User: What is the target, and where does the binder sit on it?

Model: It is a SUF system NifU family Fe-S cluster assembly protein from the PVC group, possibly just one domain of it. The site combines cysteine-bearing loops with the N-terminal region and nearby helices. Every structure and binding outcome here is computed, and none comes from measurement.

User: The target sequence is: MRSPSEDPYTDAVMRHFRNPRHRRPVPPGEALAEENNPLCGDRIRVTLRLADGVVRGLEYDICGCALSTASASMMSCILNGKTPAEVRRLTALFQRLVAGGEISGKERSELGEVVAFQQIRSYPVRRKCALLPWRALEKALATLDRPAGRGSSKEAGG

The starting design, a 64-residue minibinder, is: QSLRDNHRRQLRFIYERYFAGGRRPPEEIRRLIRLYLAEVERAVRRIGDPEVERLYEEIKRRLQ

A model of the two together, with the target as the first chain:
Amino acid sequence: MRSPSEDPYTDAVMRHFRNPRHRRPVPPGEALAEENNPLCGDRIRVTLRLADGVVRGLEYDICGCALSTASASMMSCILNGKTPAEVRRLTALFQRLVAGGEISGKERSELGEVVAFQQIRSYPVRRKCALLPWRALEKALATLDRPAGRGSSKEAGG
Amino acid sequence: QSLRDNHRRQLRFIYERYFAGGRRPPEEIRRLIRLYLAEVERAVRRIGDPEVERLYEEIKRRLQ
């Protein structure tokens, strides 16, 4: 059931859609991760580096809707400077927010303006648009956890 | 206008990927598309763009 104020295009969402932070072209060869929404065709590429154990230079290239673009912009603002463990925790928190789960006042404060996505809980399919950038970031972090010389397994195998 | 282009792009993608050429997507995908149409119906009507409405209605027809 949707109330008159459940429009997912809140002021904060629209501000970030119109002026996305940290967005730039990211060629496939530079991207640490790419994620797609197969239903609606949204696509995002993400790059970052880990310096001193925290996320630095988090940037993205998105061909997406207002919701996925705003989500990527807000993500890039809140998660820069965070450790991978903090990123995973905040991603899980955002997932709970958009699924309609309980969120404490402290947890809302940690999410900051990302709480503007709470109304997407009424839009199960549109939730995937909001989550797409966060999934891409987690995938990118998983890529960085793997040793660059993973081909060293060929030495182990033979 | 920006929202108009977004909805047009998404509806066109759905149509081309799942229905063009007489295709019939699996029932799981059809269920998701029905939910999507319900979620965007108000926005589609507010936008009032002829192509957006045409795509919406054609996809809806194909789901019946």

What happens with N6->H/L32->V?

Model: That design is predicted to bind worse than the start. In the binder's first helix, N6 lies against target C65 and hydrogen bonds to the A66 backbone; histidine bonds to the G64 and C65 backbone instead. In the second helix, L32 only grazes target L39 and V125, whereas valine rests on L39, as binder I14 now does. Despite the added packing, the pair is dropped, and neither swap can be blamed individually.

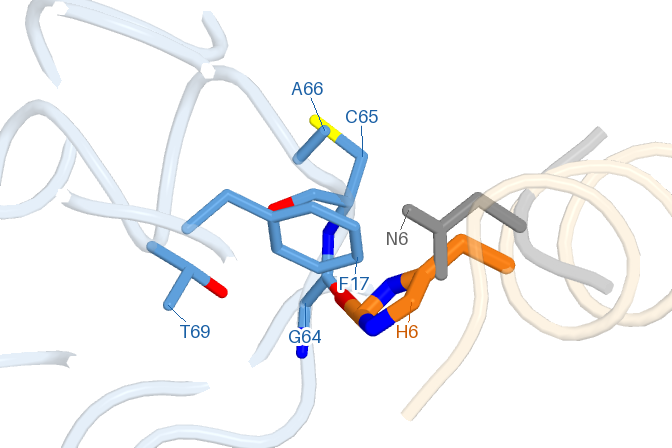
N6->H near target G64, C65 and A66, with the old side chain gray, the new one orange and target residues blue. In every panel, a dashed line is a polar contact in that particular model; the description keeps to bonds found in a majority of the models.

User: What about L32->Y alone?

Model: Predicted binding is worse. Tyrosine gives up leucine's light touch on target L39 and merely brushes V125 and K128. The larger, more polar ring seems to find no snug place here.

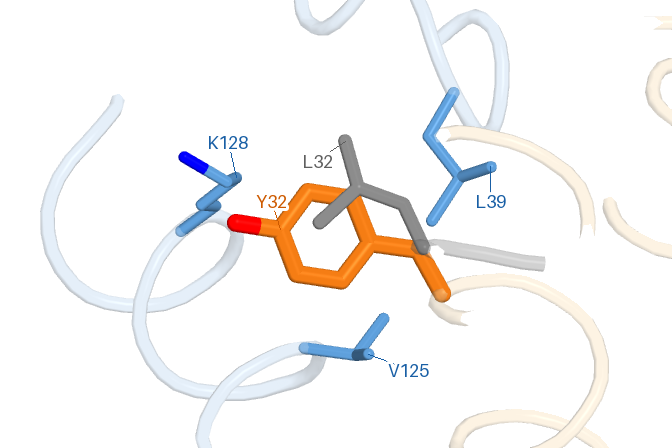
L32->Y with target L39, V125 and K128.

User: And N6->M?

Model: It too is predicted to bind worse. Methionine has no amide to bond with target A66, and it leaves C65 for R126 as the whole pose shifts. Binder Q10 gains a hydrogen bond to the target's L39 backbone and binder I29 meets P38, but binder H7 loses its bond to Y9, while binder Y18 and I33 stop packing against L39. A long side chain may not fit the original arrangement.

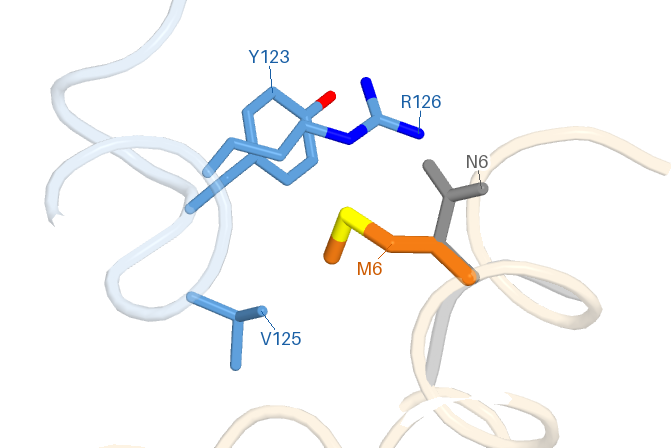
N6->M with target Y123, V125 and R126, the old binder laid onto the new pose.

User: How does L3->V/R17->M fare?

Model: The prediction is far worse binding. Both positions are in the first helix, where L3 nestles against target Y9 and M14 and R17 skims P38. After the swaps, the binder has no reliable placement, so there are no new contacts to interpret.

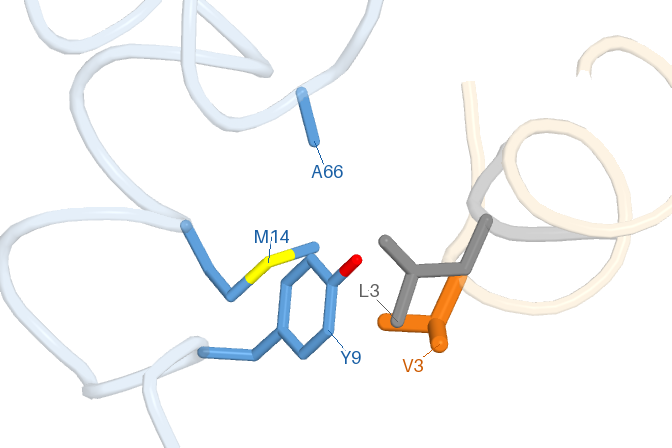
L3->V with target Y9, M14 and A66.

User: What does R17->H do?

Model: Predicted binding is about the same. Histidine skims target P38 just as arginine does, suggesting that the long, charged side chain contributes little. Binder V40 picks up contact with target R126, but the start remains the best design so far.

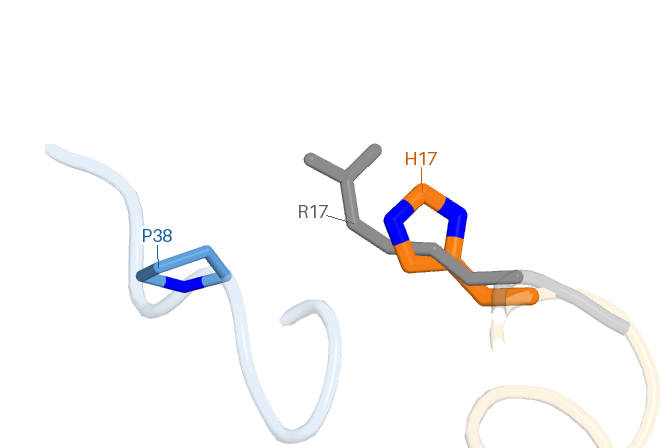
R17->H beside target P38.

User: And L3->F?

Model: This design is expected to bind about as well as the start, and is not kept. Phenylalanine holds on to target Y9 but loses M14. Its broad hydrophobic ring may make up for the missing contact.

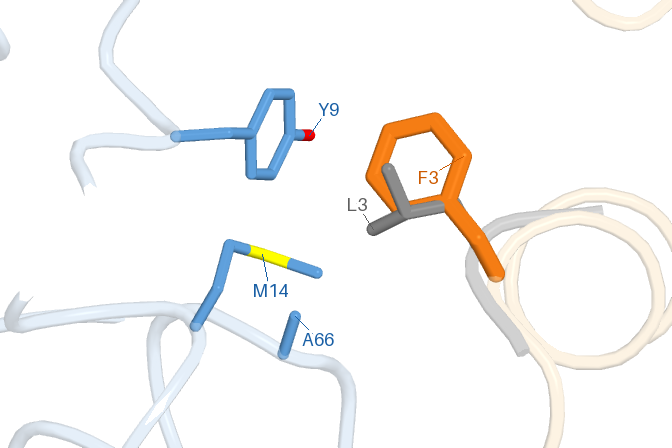
L3->F with target Y9, M14 and A66.

User: What about H7->F?

Model: It is predicted to bind better and becomes the best design so far. In the first helix, H7 both touches and hydrogen bonds to target Y9. Phenylalanine keeps only the packing, while binder R9 gains a bond to the target's G64 backbone. A nonpolar ring is cheaper to take out of water than histidine, which plausibly outweighs the lost bond.

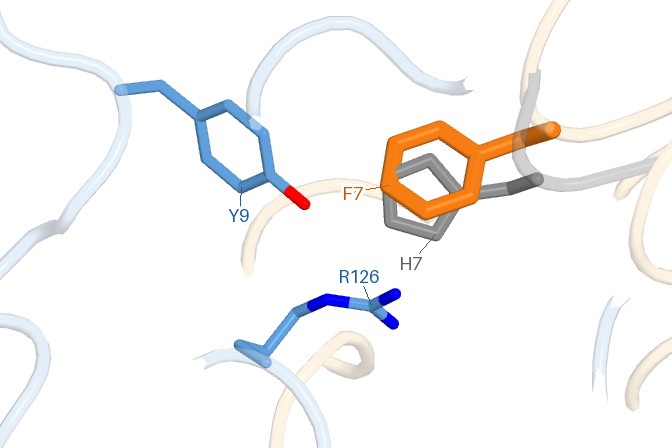
H7->F with target Y9 and R126.

User: With F7 in place, what does S2->W/R17->I do?

Model: The pair is predicted to bind far worse. In the binder's N-terminal loop, S2 hardly reaches target F17. Tryptophan spreads over F17 and R18, but binder Q1 loses its own contact with F17, and isoleucine at 17 has no lasting partner. The bulky ring may displace its neighbour, though either swap could be responsible.

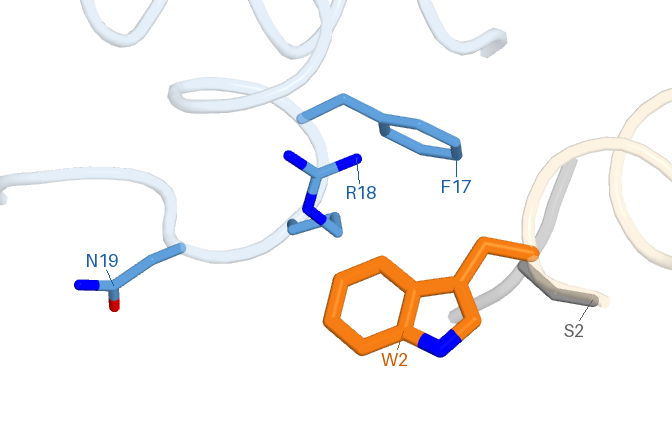
S2->W with target F17, R18 and N19.

User: How about Q10->E/Y36->W?

Model: The predictions have it binding worse than the best design so far. First-helix Q10 lies against target C40 and hydrogen bonds to D42. Glutamate touches C65 and forms a salt bridge with R126, but puts a negative charge beside the negative D42. In the second helix, Y36 covers target V125 and R126, while tryptophan covers L39 and V125. Both the repulsion and the lost packing on R126 could contribute.

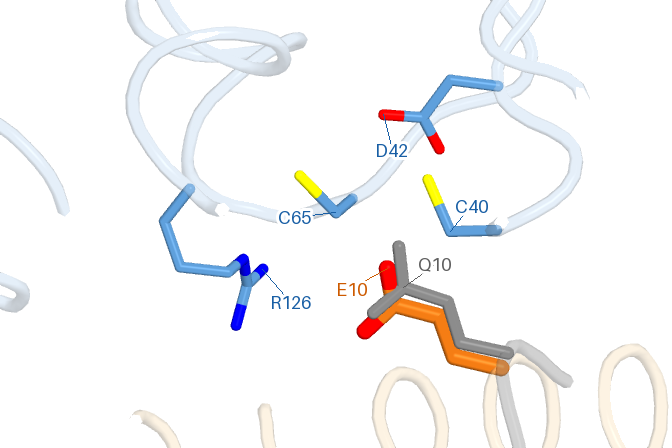
Q10->E among target C40, D42, C65 and R126.

User: And L3->I?

Model: Isoleucine is predicted to bind worse. It keeps target Y9 and loses M14, but so does phenylalanine without a penalty, so the contacts alone don't explain this. Branching next to the backbone, which isoleucine shares with valine, may suit this helical position poorly.

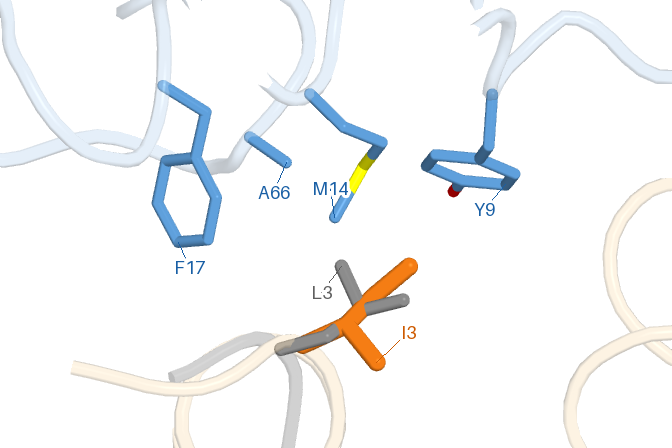
L3->I with target Y9, M14, F17 and A66.

User: What comes of R17->K/R42->V?

Model: Predicted binding is essentially unchanged, so the pair is not adopted. Lysine turns a faint touch on target P38 into a hydrogen bond with its backbone. In the second helix, valine gives up R42's glancing contact with target P4. Either both changes matter little or they cancel.

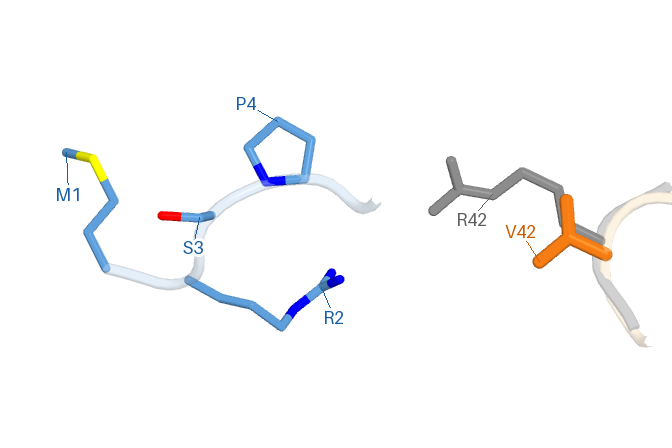
R42->V near target M1, R2, S3 and P4.

User: And F7->R/V40->Q?

Model: Far worse binding is predicted. Arginine abandons the packing against target Y9 and brings a positive charge close to R126. Glutamine barely reaches R126, on which second-helix V40 rests. Binder N6 also loses target F17 and its bond to A66, and binder L35 loses V125. Repulsion and lost hydrophobic contact are both likely causes.

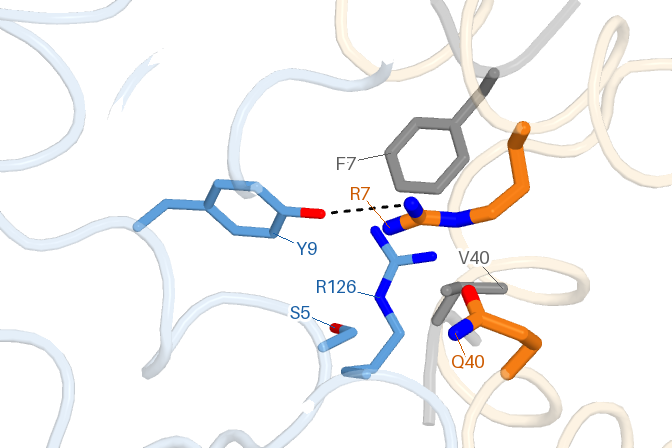
F7->R/V40->Q with target S5, Y9 and R126.

User: What about Q1->F/L3->I?

Model: This combination is predicted to bind far worse. Phenylalanine at the binder's tip meets target F17 as glutamine does, isoleucine retains both Y9 and M14 this time, and binder Q10 gains C65. Those contacts don't account for the drop. Since L3->I alone costs less, Q1->F appears to add to the penalty, at least in this pairing.

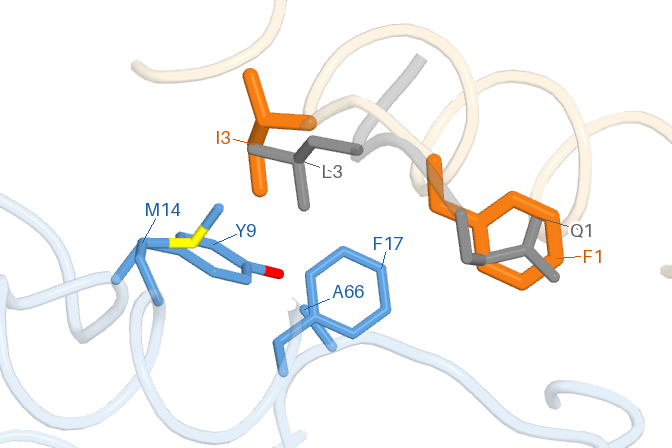
Q1->F/L3->I with target Y9, M14, F17 and A66.

User: How does E39->F turn out?

Model: On its own, it is predicted to bind far worse. From the second helix, binder E39 lies against target Y123, V125 and R126 and hydrogen bonds to the backbone of the latter two. Phenylalanine touches P8, Y9, L67, Y123 and R126 but cannot make those bonds. A carboxylate is well suited to accepting hydrogen bonds from backbone NH groups, and wider hydrophobic contact appears to be no substitute.

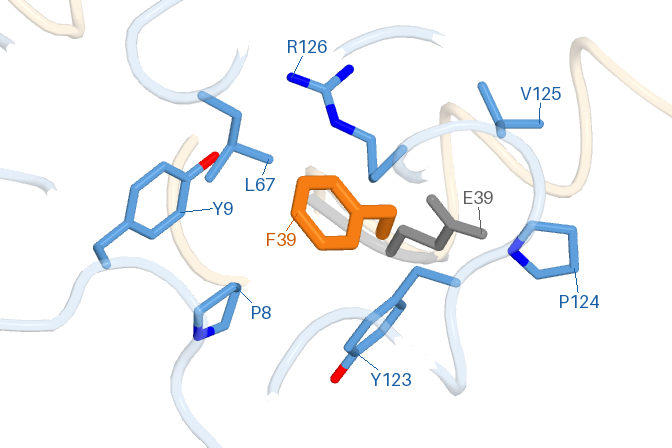
E39->F with target P8, Y9, L67, Y123, V125 and R126.

User: And N6->G/I47->L?

Model: The pair is predicted to bind better, making this the best design so far. Glycine gives up N6's packing against target F17 and C65 and its bond to A66, and only grazes G64. Position 47, in the second helix, has no persistent target contact with either residue. The contacts don't explain the gain. Glycine may relieve crowding, which would fit the poorer designs with histidine or methionine there, or leucine may steady the helix; the credit cannot be divided.

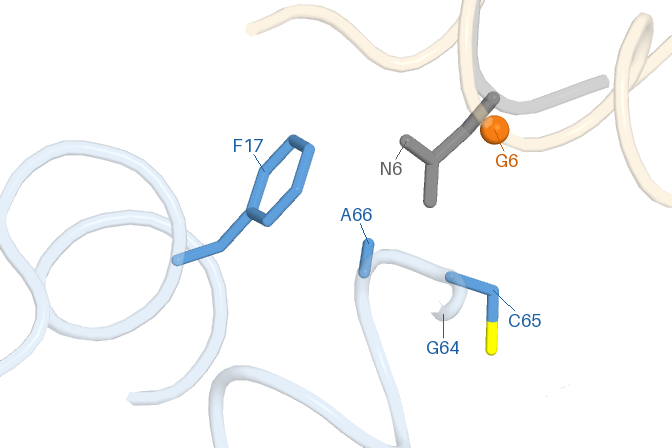
N6->G with target F17, G64, C65 and A66.

User: Building on that, what about Q10->N/R17->F?

Model: It is predicted to bind far worse. The shorter asparagine keeps glutamine's contact with target C40 and its bond to D42, and adds a bond to the C40 backbone, but loses C65. Phenylalanine at 17 lets go of P38. Such modest changes leave the size of the drop unexplained.

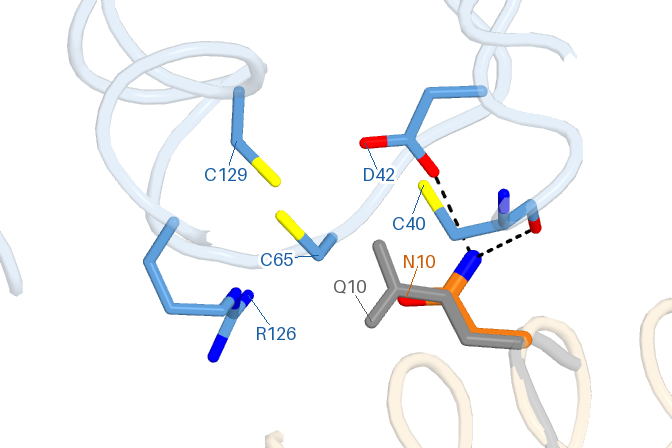
Q10->N among target C40, D42, C65, R126 and C129.

User: Which design is best overall?

Model: The one carrying N6->G/H7->F/I47->L, which is predicted to bind far better than the start, with a confidently modelled interface.

Its sequence is: QSLRDGFRRQLRFIYERYFAGGRRPPEEIRRLIRLYLAEVERAVRRLGDPEVERLYEEIKRRLQ

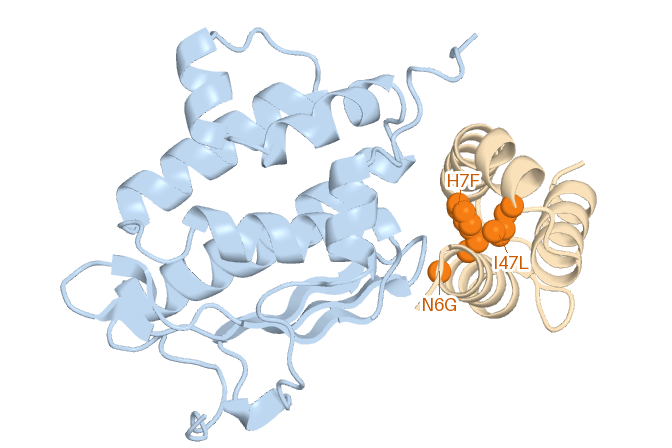
The final complex, with the target pale blue, the binder pale orange and side chains that differ from the start as orange spheres.

User: What does this target want from a binder?

Model: The predictions favor hydrophobic packing held in place by specific polar contacts. The clearest preferences are glutamate at binder position 39, bonding to the backbone of target V125 and R126, and a nonpolar aromatic at 7 against target Y9. Leucine suits position 3, beside Y9 and M14, and phenylalanine is tolerated. Less certainly, they favor glutamine at 1, near target F17 and R23, glutamine at 10, bonding to D42, and glycine at 6 together with leucine at 47.

In the modelled complex, binder F13, Y18, L32 and I33 gather around target L39, while binder L35, Y36 and V40 cover V125 and R126. Binder R9 and R46 form salt bridges with target D42 and D7. Of these, only L32 is ever swapped alone.

The predictions argue against phenylalanine at 39, isoleucine at 3, methionine at 6 and tyrosine at 32. Paired swaps also suggest avoiding negative charge beside target D42, positive charge beside R126, bulky rings at the binder's N-terminus and hydrophobic residues at 17, though none of these is isolated.